User: The site on Drosophila melanogaster low molecular weight phosphotyrosine protein phosphatase 2 (primo-2) is mostly loops, with aromatic rings set among charged groups. How can a nanobody cover those rings while satisfying their polar neighbours?

Target: MGKRSQKSSVLMVCVGNLCRSPIAEAVMRDLVARAGLQGEWHVESAGIEDWHSGHQPDERALNVLARHNIEYNGKARVLAPEDFLEFDYIFAMDLSNLAALRRMAPKGTTAKLLILGNFGLKPDERIIEDPYYDIGEASFEEIYRQCSIACRNFLKQARLKQIM

Starting nanobody: EVQLVESGGGLVQPGGSLTLSCAASGSTVRITALAWYRQAPGKKRELVAGITYGGRTKYMDSVKGRFTISRDNAKNSVYLQMNSLRAEDTAVYYCAAHTGSEPTGNTDYWGQGTLVTVSS

Predicted structure:
Amino acid sequence: MGKRSQKSSVLMVCVGNLCRSPIAEAVMRDLVARAGLQGEWHVESAGIEDWHSGHQPDERALNVLARHNIEYNGKARVLAPEDFLEFDYIFAMDLSNLAALRRMAPKGTTAKLLILGNFGLKPDERIIEDPYYDIGEASFEEIYRQCSIACRNFLKQARLKQIM
Amino acid sequence: EVQLVESGGGLVQPGGSLTLSCAASGSTVRITALAWYRQAPGKKRELVAGITYGGRTKYMDSVKGRFTISRDNAKNSVYLQMNSLRAEDTAVYYCAAHTGSEPTGNTDYWGQGTLVTVSS
């Protein structure tokens, strides 16, 4: 019986790639590693806007990840047309992100464009809200919780080949 | 370092108007957004309105349609036009500059606040 060697690939997207998508990326990568699947999954994140390219995430995102024993060393990057052909799944955090992804997607896009929160979150929690103007870290901890549930549920469904 | 100086607060009757101003000066730190927050006695500080460098705005629900945020990038200034003021708008209003994209770190800067009192 042959071993499947192709990696599945996930791109987490928000507007600036500073707050939500770095948390989602870090959580998904950690789950993949804890499941022993790092040879089978590739995870990145990107932003819709390029204002923050090359910058580290919001310190509150880094602090929340550190409290959950997750390191993150990535830098912000802008979403590129190639991403729509190279990634299997591109996850939006909210409906505005999804609309932007659909507008930016080139003809022949092969990536599935999805809302991350549709995986396992209750209907009233499925939008992962932009925490940028919030004071303190409470909303970042909530984003971590949402991402943990959604990434875990997605990974389970993907391994059972239940995602269409 | 960025320094923020608010002005324009004061006493106003219900239904009245005020314009708050905030001037940012100092460092070459890149400011990605400017915002107004407020804190009423015994309450947590909360966002009133924010505006990004590119002009994207956000408002808390209770001020939509009554308040307008704007910025003048040449003067490094942000303004909050407050119309149809209500007693519950009484608070200390703070200007904030968000820099959360600096390659060497990120820091938010705050003004000292300006008091708005809506009272008959």

Model: All structures and effects here come from comparing computer-predicted interfaces, not from measurement. Numbering is sequential along each chain, with no antibody scheme. At the start, binder A33, A35, Y37, L47, K58 and H98 surround target Y133, while binder R30 and Y53 lie against target W51. Every swap is in the binder.

User: In CDR3, N106 only grazes target D58 and E59. What does N106F do?

Model: It is predicted to be tolerated, with no gain, so the start remains the current lead. The pose shifts, bringing binder S101 against target Q56, but the phenyl ring merely brushes target E59. It probably offers little to this acidic patch.

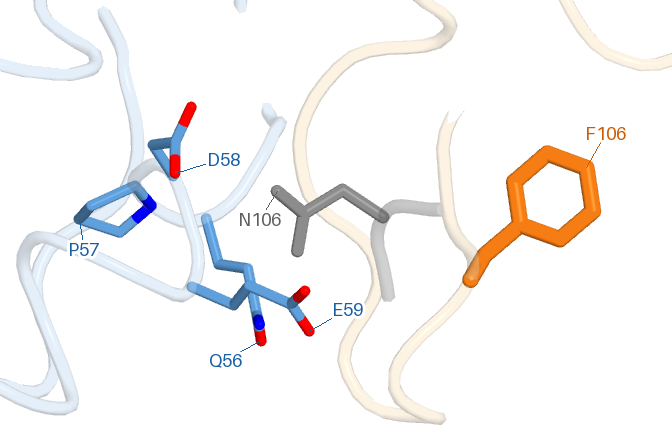
N106F near target Q56, D58 and E59, with the old side chain gray, the new one orange and target residues blue. Throughout, dashed lines are the polar contacts of just the one model drawn; the text goes by what most predictions agree on, which may be fewer bonds.

User: T52 in CDR2 sits at the edge of target Y133. What about T52Y?

Model: The design ranks lower and is set aside. It has no reliable pose, so contacts cannot explain the loss, though a large ring may lack room here.

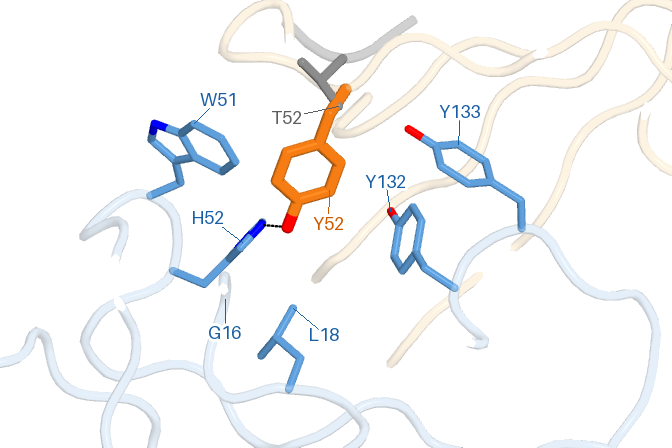
T52Y near target L18, W51, H52, Y132 and Y133.

User: And N106R, replacing that asparagine beside target D58 and E59?

Model: Predicted affinity increases, making this the current lead. R106 forms a salt bridge with target D58, rests against target Y132 and hydrogen-bonds to its backbone. Arginine supplies the charge and donors that phenylalanine lacks, which apparently outweigh repulsion from nearby target R60.

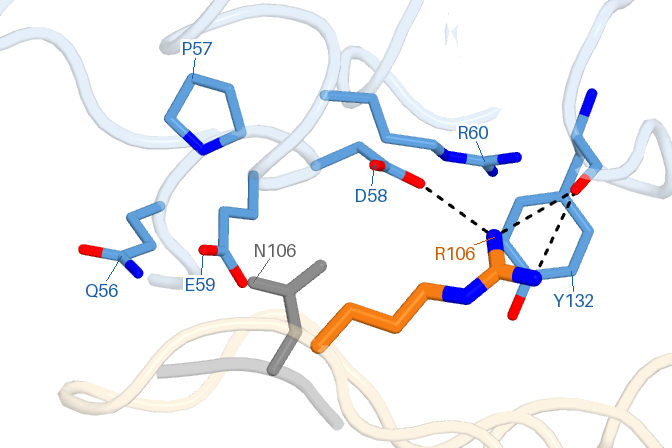
N106R near target D58, E59, R60 and Y132.

User: R56 in CDR2 touches target V15 and forms a salt bridge with target E49. How does R56L fare?

Model: The ranking hardly moves, and R56 stays. Leucine keeps the V15 contact, but the salt bridge goes, as does the packing of binder Y53 against target W51. That charge pair may contribute little, perhaps because water competes for it.

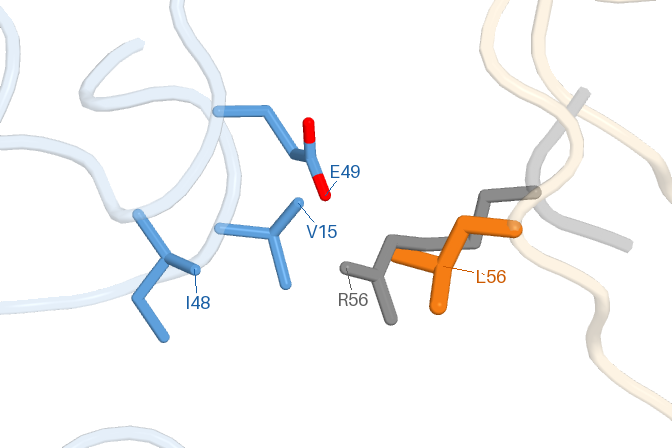
R56L near target V15, I48 and E49.

User: T32 in CDR1 lies against target W51 and H52. What happens with T32Y?

Model: The modelled interaction gets much stronger, and Y32 joins R106 in the current lead. Tyrosine keeps both contacts, extends to target Y132 and E49, and hydrogen-bonds to E49. The likely advantage is a ring that fills space among aromatics while offering a hydroxyl to an acid.

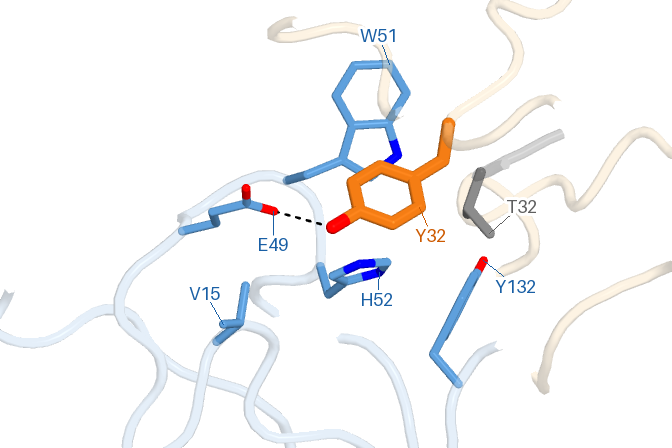
T32Y near target E49, W51, H52 and Y132.

User: T104 in CDR3 skims target Q56. What does T104P change?

Model: Predicted affinity is about level, so the swap is not kept. Proline also only skims Q56. Binder S101 gains a hydrogen bond to target H52 and binder P103 meets target H55, while binder Y32 loses its packing against target E49. These small changes may cancel.

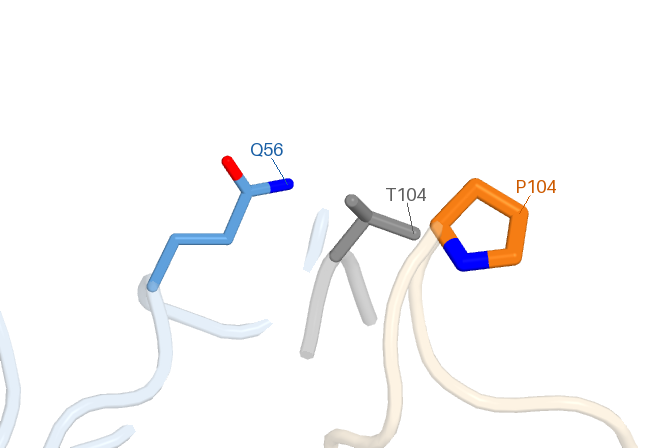
T104P near target Q56.

User: H98 in CDR3 contacts target Y132 and Y133. What if H98L is paired with T104Q, on the fringe of target Q56?

Model: The pair is predicted to be tolerated, without displacing the current lead. L98 covers both tyrosines, and Q104 stays peripheral. Hydrogen bonds appear elsewhere, to target W51, H52 and Y132, while binder Y37 stops packing against target Y133. Position 98 may need bulk more than histidine's particular chemistry.

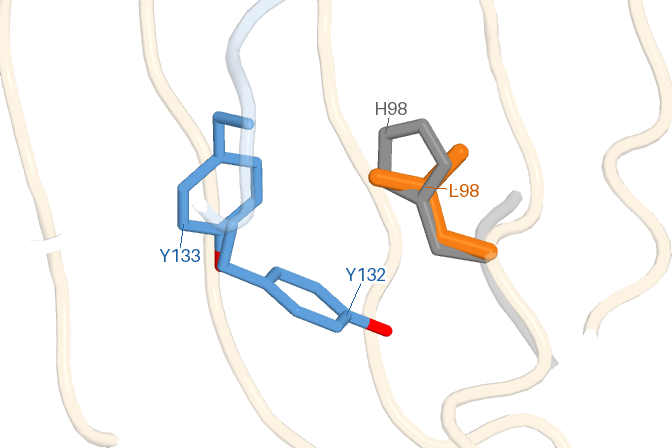
H98L near target Y132 and Y133.

User: A33 in CDR1 sits against target Y133. How does A33Y do?

Model: It ranks far lower, so alanine stays. The nanobody cannot be placed with confidence. Target Y133 is already closely surrounded by binder residues, and another ring plausibly crowds it out.

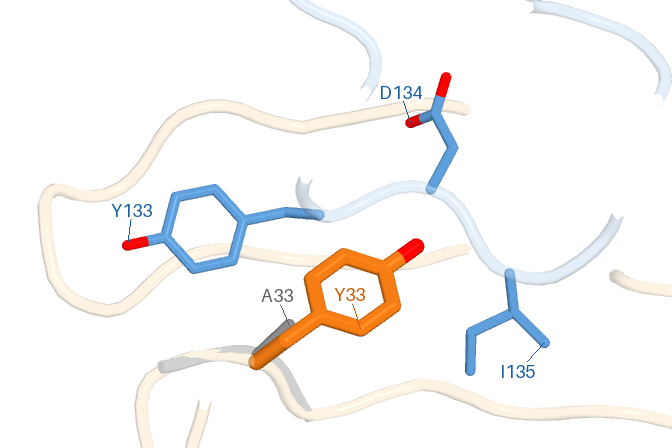
A33Y near target Y133, D134 and I135, with the old binder laid onto the new pose.

User: Y32 hydrogen-bonds to target E49 and contacts target W51, H52 and Y132, while T104 grazes target Q56. What about Y32W with T104Q?

Model: Predicted affinity decreases, and neither swap is kept. W32 retains the aromatic neighbours but loses E49, and Q104 only brushes target Q56 and E59. Since T104Q appears in a tolerated pair, the lost E49 interaction is the likelier cause, although neither swap is tested alone.

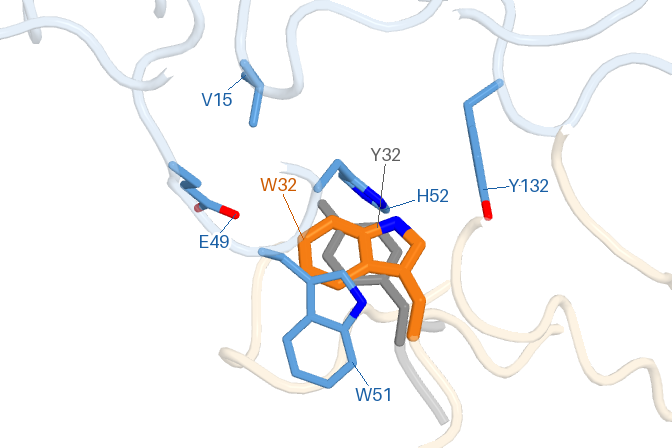
Y32W near target E49, W51, H52 and Y132.

User: G100 in CDR3 scarcely reaches target H52, and T104 scarcely reaches target Q56. What do G100N and T104S do together?

Model: The combination is predicted to be advantageous, and both enter the current lead. N100 hydrogen-bonds to target H52 and lies against target H55, which also gains a hydrogen bond from binder E102. S104 makes only glancing contacts. This suggests that asparagine suits the histidine pair, but the gain belongs to the two swaps jointly.

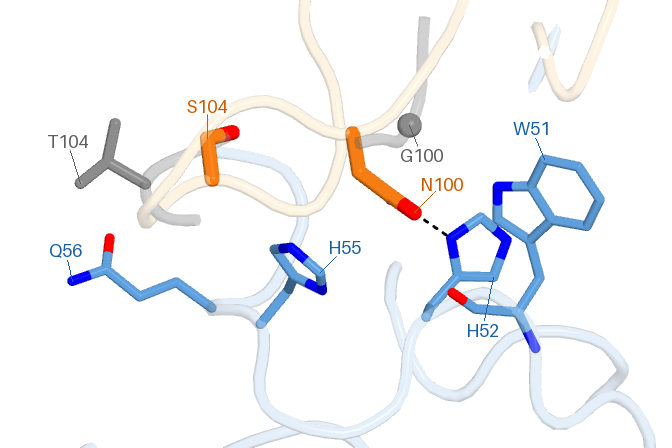
G100N and T104S near target H52, H55 and Q56.

User: With N100 bonded to target H52 and touching target H55, what does N100L do?

Model: The modelled interaction gets weaker, so N100 remains. Leucine touches both histidines but cannot hydrogen-bond through its side chain, and the bond from binder E102 to H55 also disappears. New contacts between binder S104 and target Q56 do not make up the difference. Polar pairing seems to matter more here than packing alone.

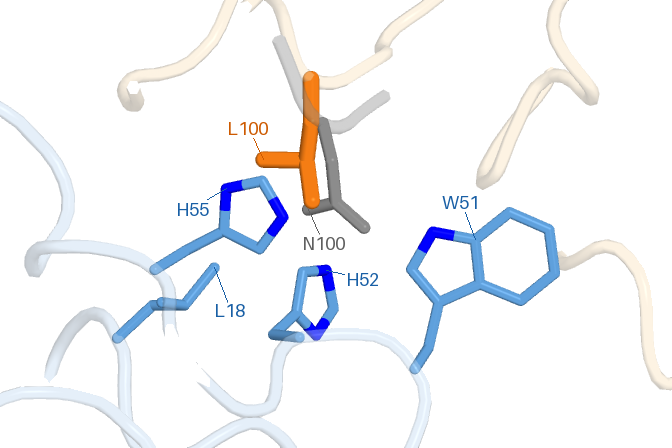
N100L near target W51, H52 and H55.

User: N100 and E102 hydrogen-bond to target H52 and H55, respectively. How about N100G with E102I?

Model: This is predicted to be severely damaging, and the current lead stands. No dependable pose emerges. Removing both polar side chains may leave the histidines without good partners. Earlier leads carry glycine at 100, which casts suspicion on E102I without isolating it.

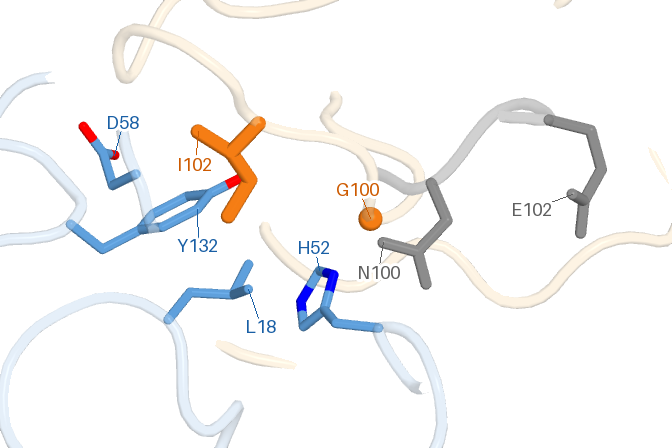
N100G and E102I with target L18, H52, D58 and Y132, the old binder laid onto the new pose.

User: What about Y32L, replacing the tyrosine that spans target E49, W51, H52 and Y132?

Model: Predicted affinity decreases sharply, so Y32 is retained. Leucine reaches W51 and H52 but neither E49 nor Y132, much like the original threonine. Binder E102 also loses its bond to target H55. Hydrophobicity apparently cannot replace tyrosine's reach and hydroxyl.

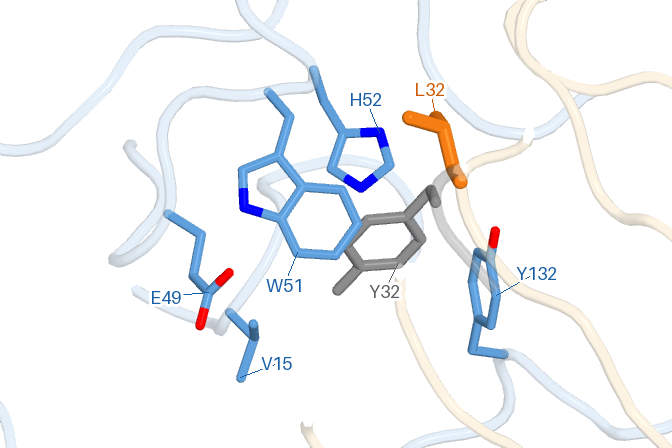
Y32L near target E49, W51, H52 and Y132.

User: Y32 bonds to target E49 amid the aromatics, and N100 bonds to target H52. What follows from Y32Q with N100G?

Model: The design ranks far lower and is dropped. Its pose is too uncertain for contacts to be read. Glutamine can donate a hydrogen bond but has no ring, and glycine has no side chain to offer H52, so either loss or both could be responsible.

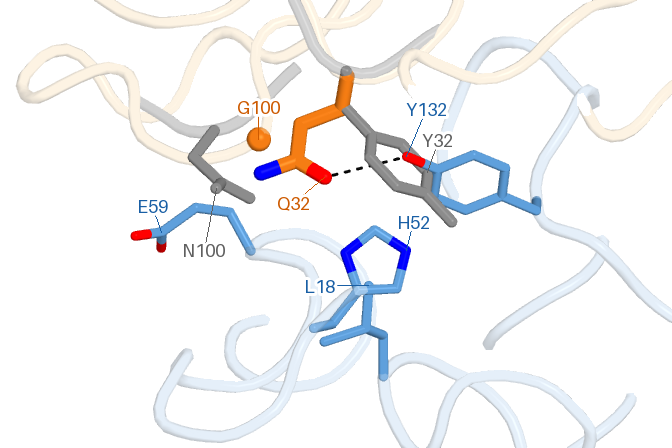
Y32Q and N100G with target L18, H52, E59 and Y132, the old binder laid onto the new pose.

User: Which design comes out best overall?

Model: The one carrying T32Y, G100N, T104S and N106R. It ranks far higher than the start, and its interface is confidently predicted.

Its sequence: EVQLVESGGGLVQPGGSLTLSCAASGSTVRIYALAWYRQAPGKKRELVAGITYGGRTKYMDSVKGRFTISRDNAKNSVYLQMNSLRAEDTAVYYCAAHTNSEPSGRTDYWGQGTLVTVSS

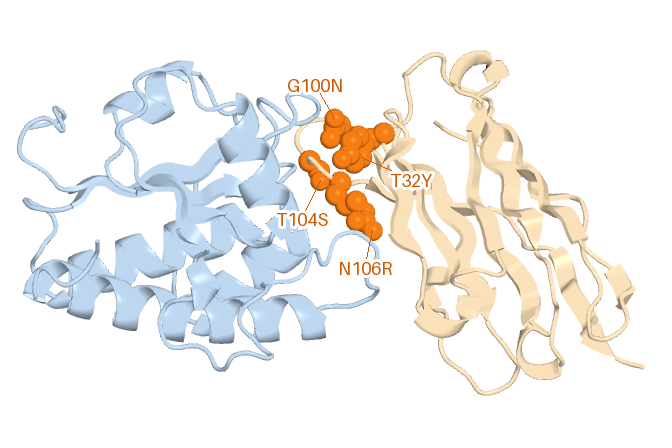
The whole final complex, with the target pale blue, the binder pale orange and side chains that differ from the start as orange spheres.

User: What does this target want from a binder?

Model: The predictions favor tyrosine at binder position 32, packed among target W51, H52 and Y132 and hydrogen-bonded to target E49. They also favor arginine at 106, paired with target D58, and polar side chains such as N100 and E102 facing target H52 and H55. Beneath these lies the original contact surface, where binder A33, A35, L47 and K58 enclose target Y133, and binder Y37 and R45 meet target I135.

Binder positions 56 and 98 appear to accept leucine, and 104 seems to accept varied residues. The predictions argue against bulky rings at 33 or 52, against replacing the tyrosine at 32, and against trading the hydrogen bonds to the target's histidines for purely hydrophobic contact.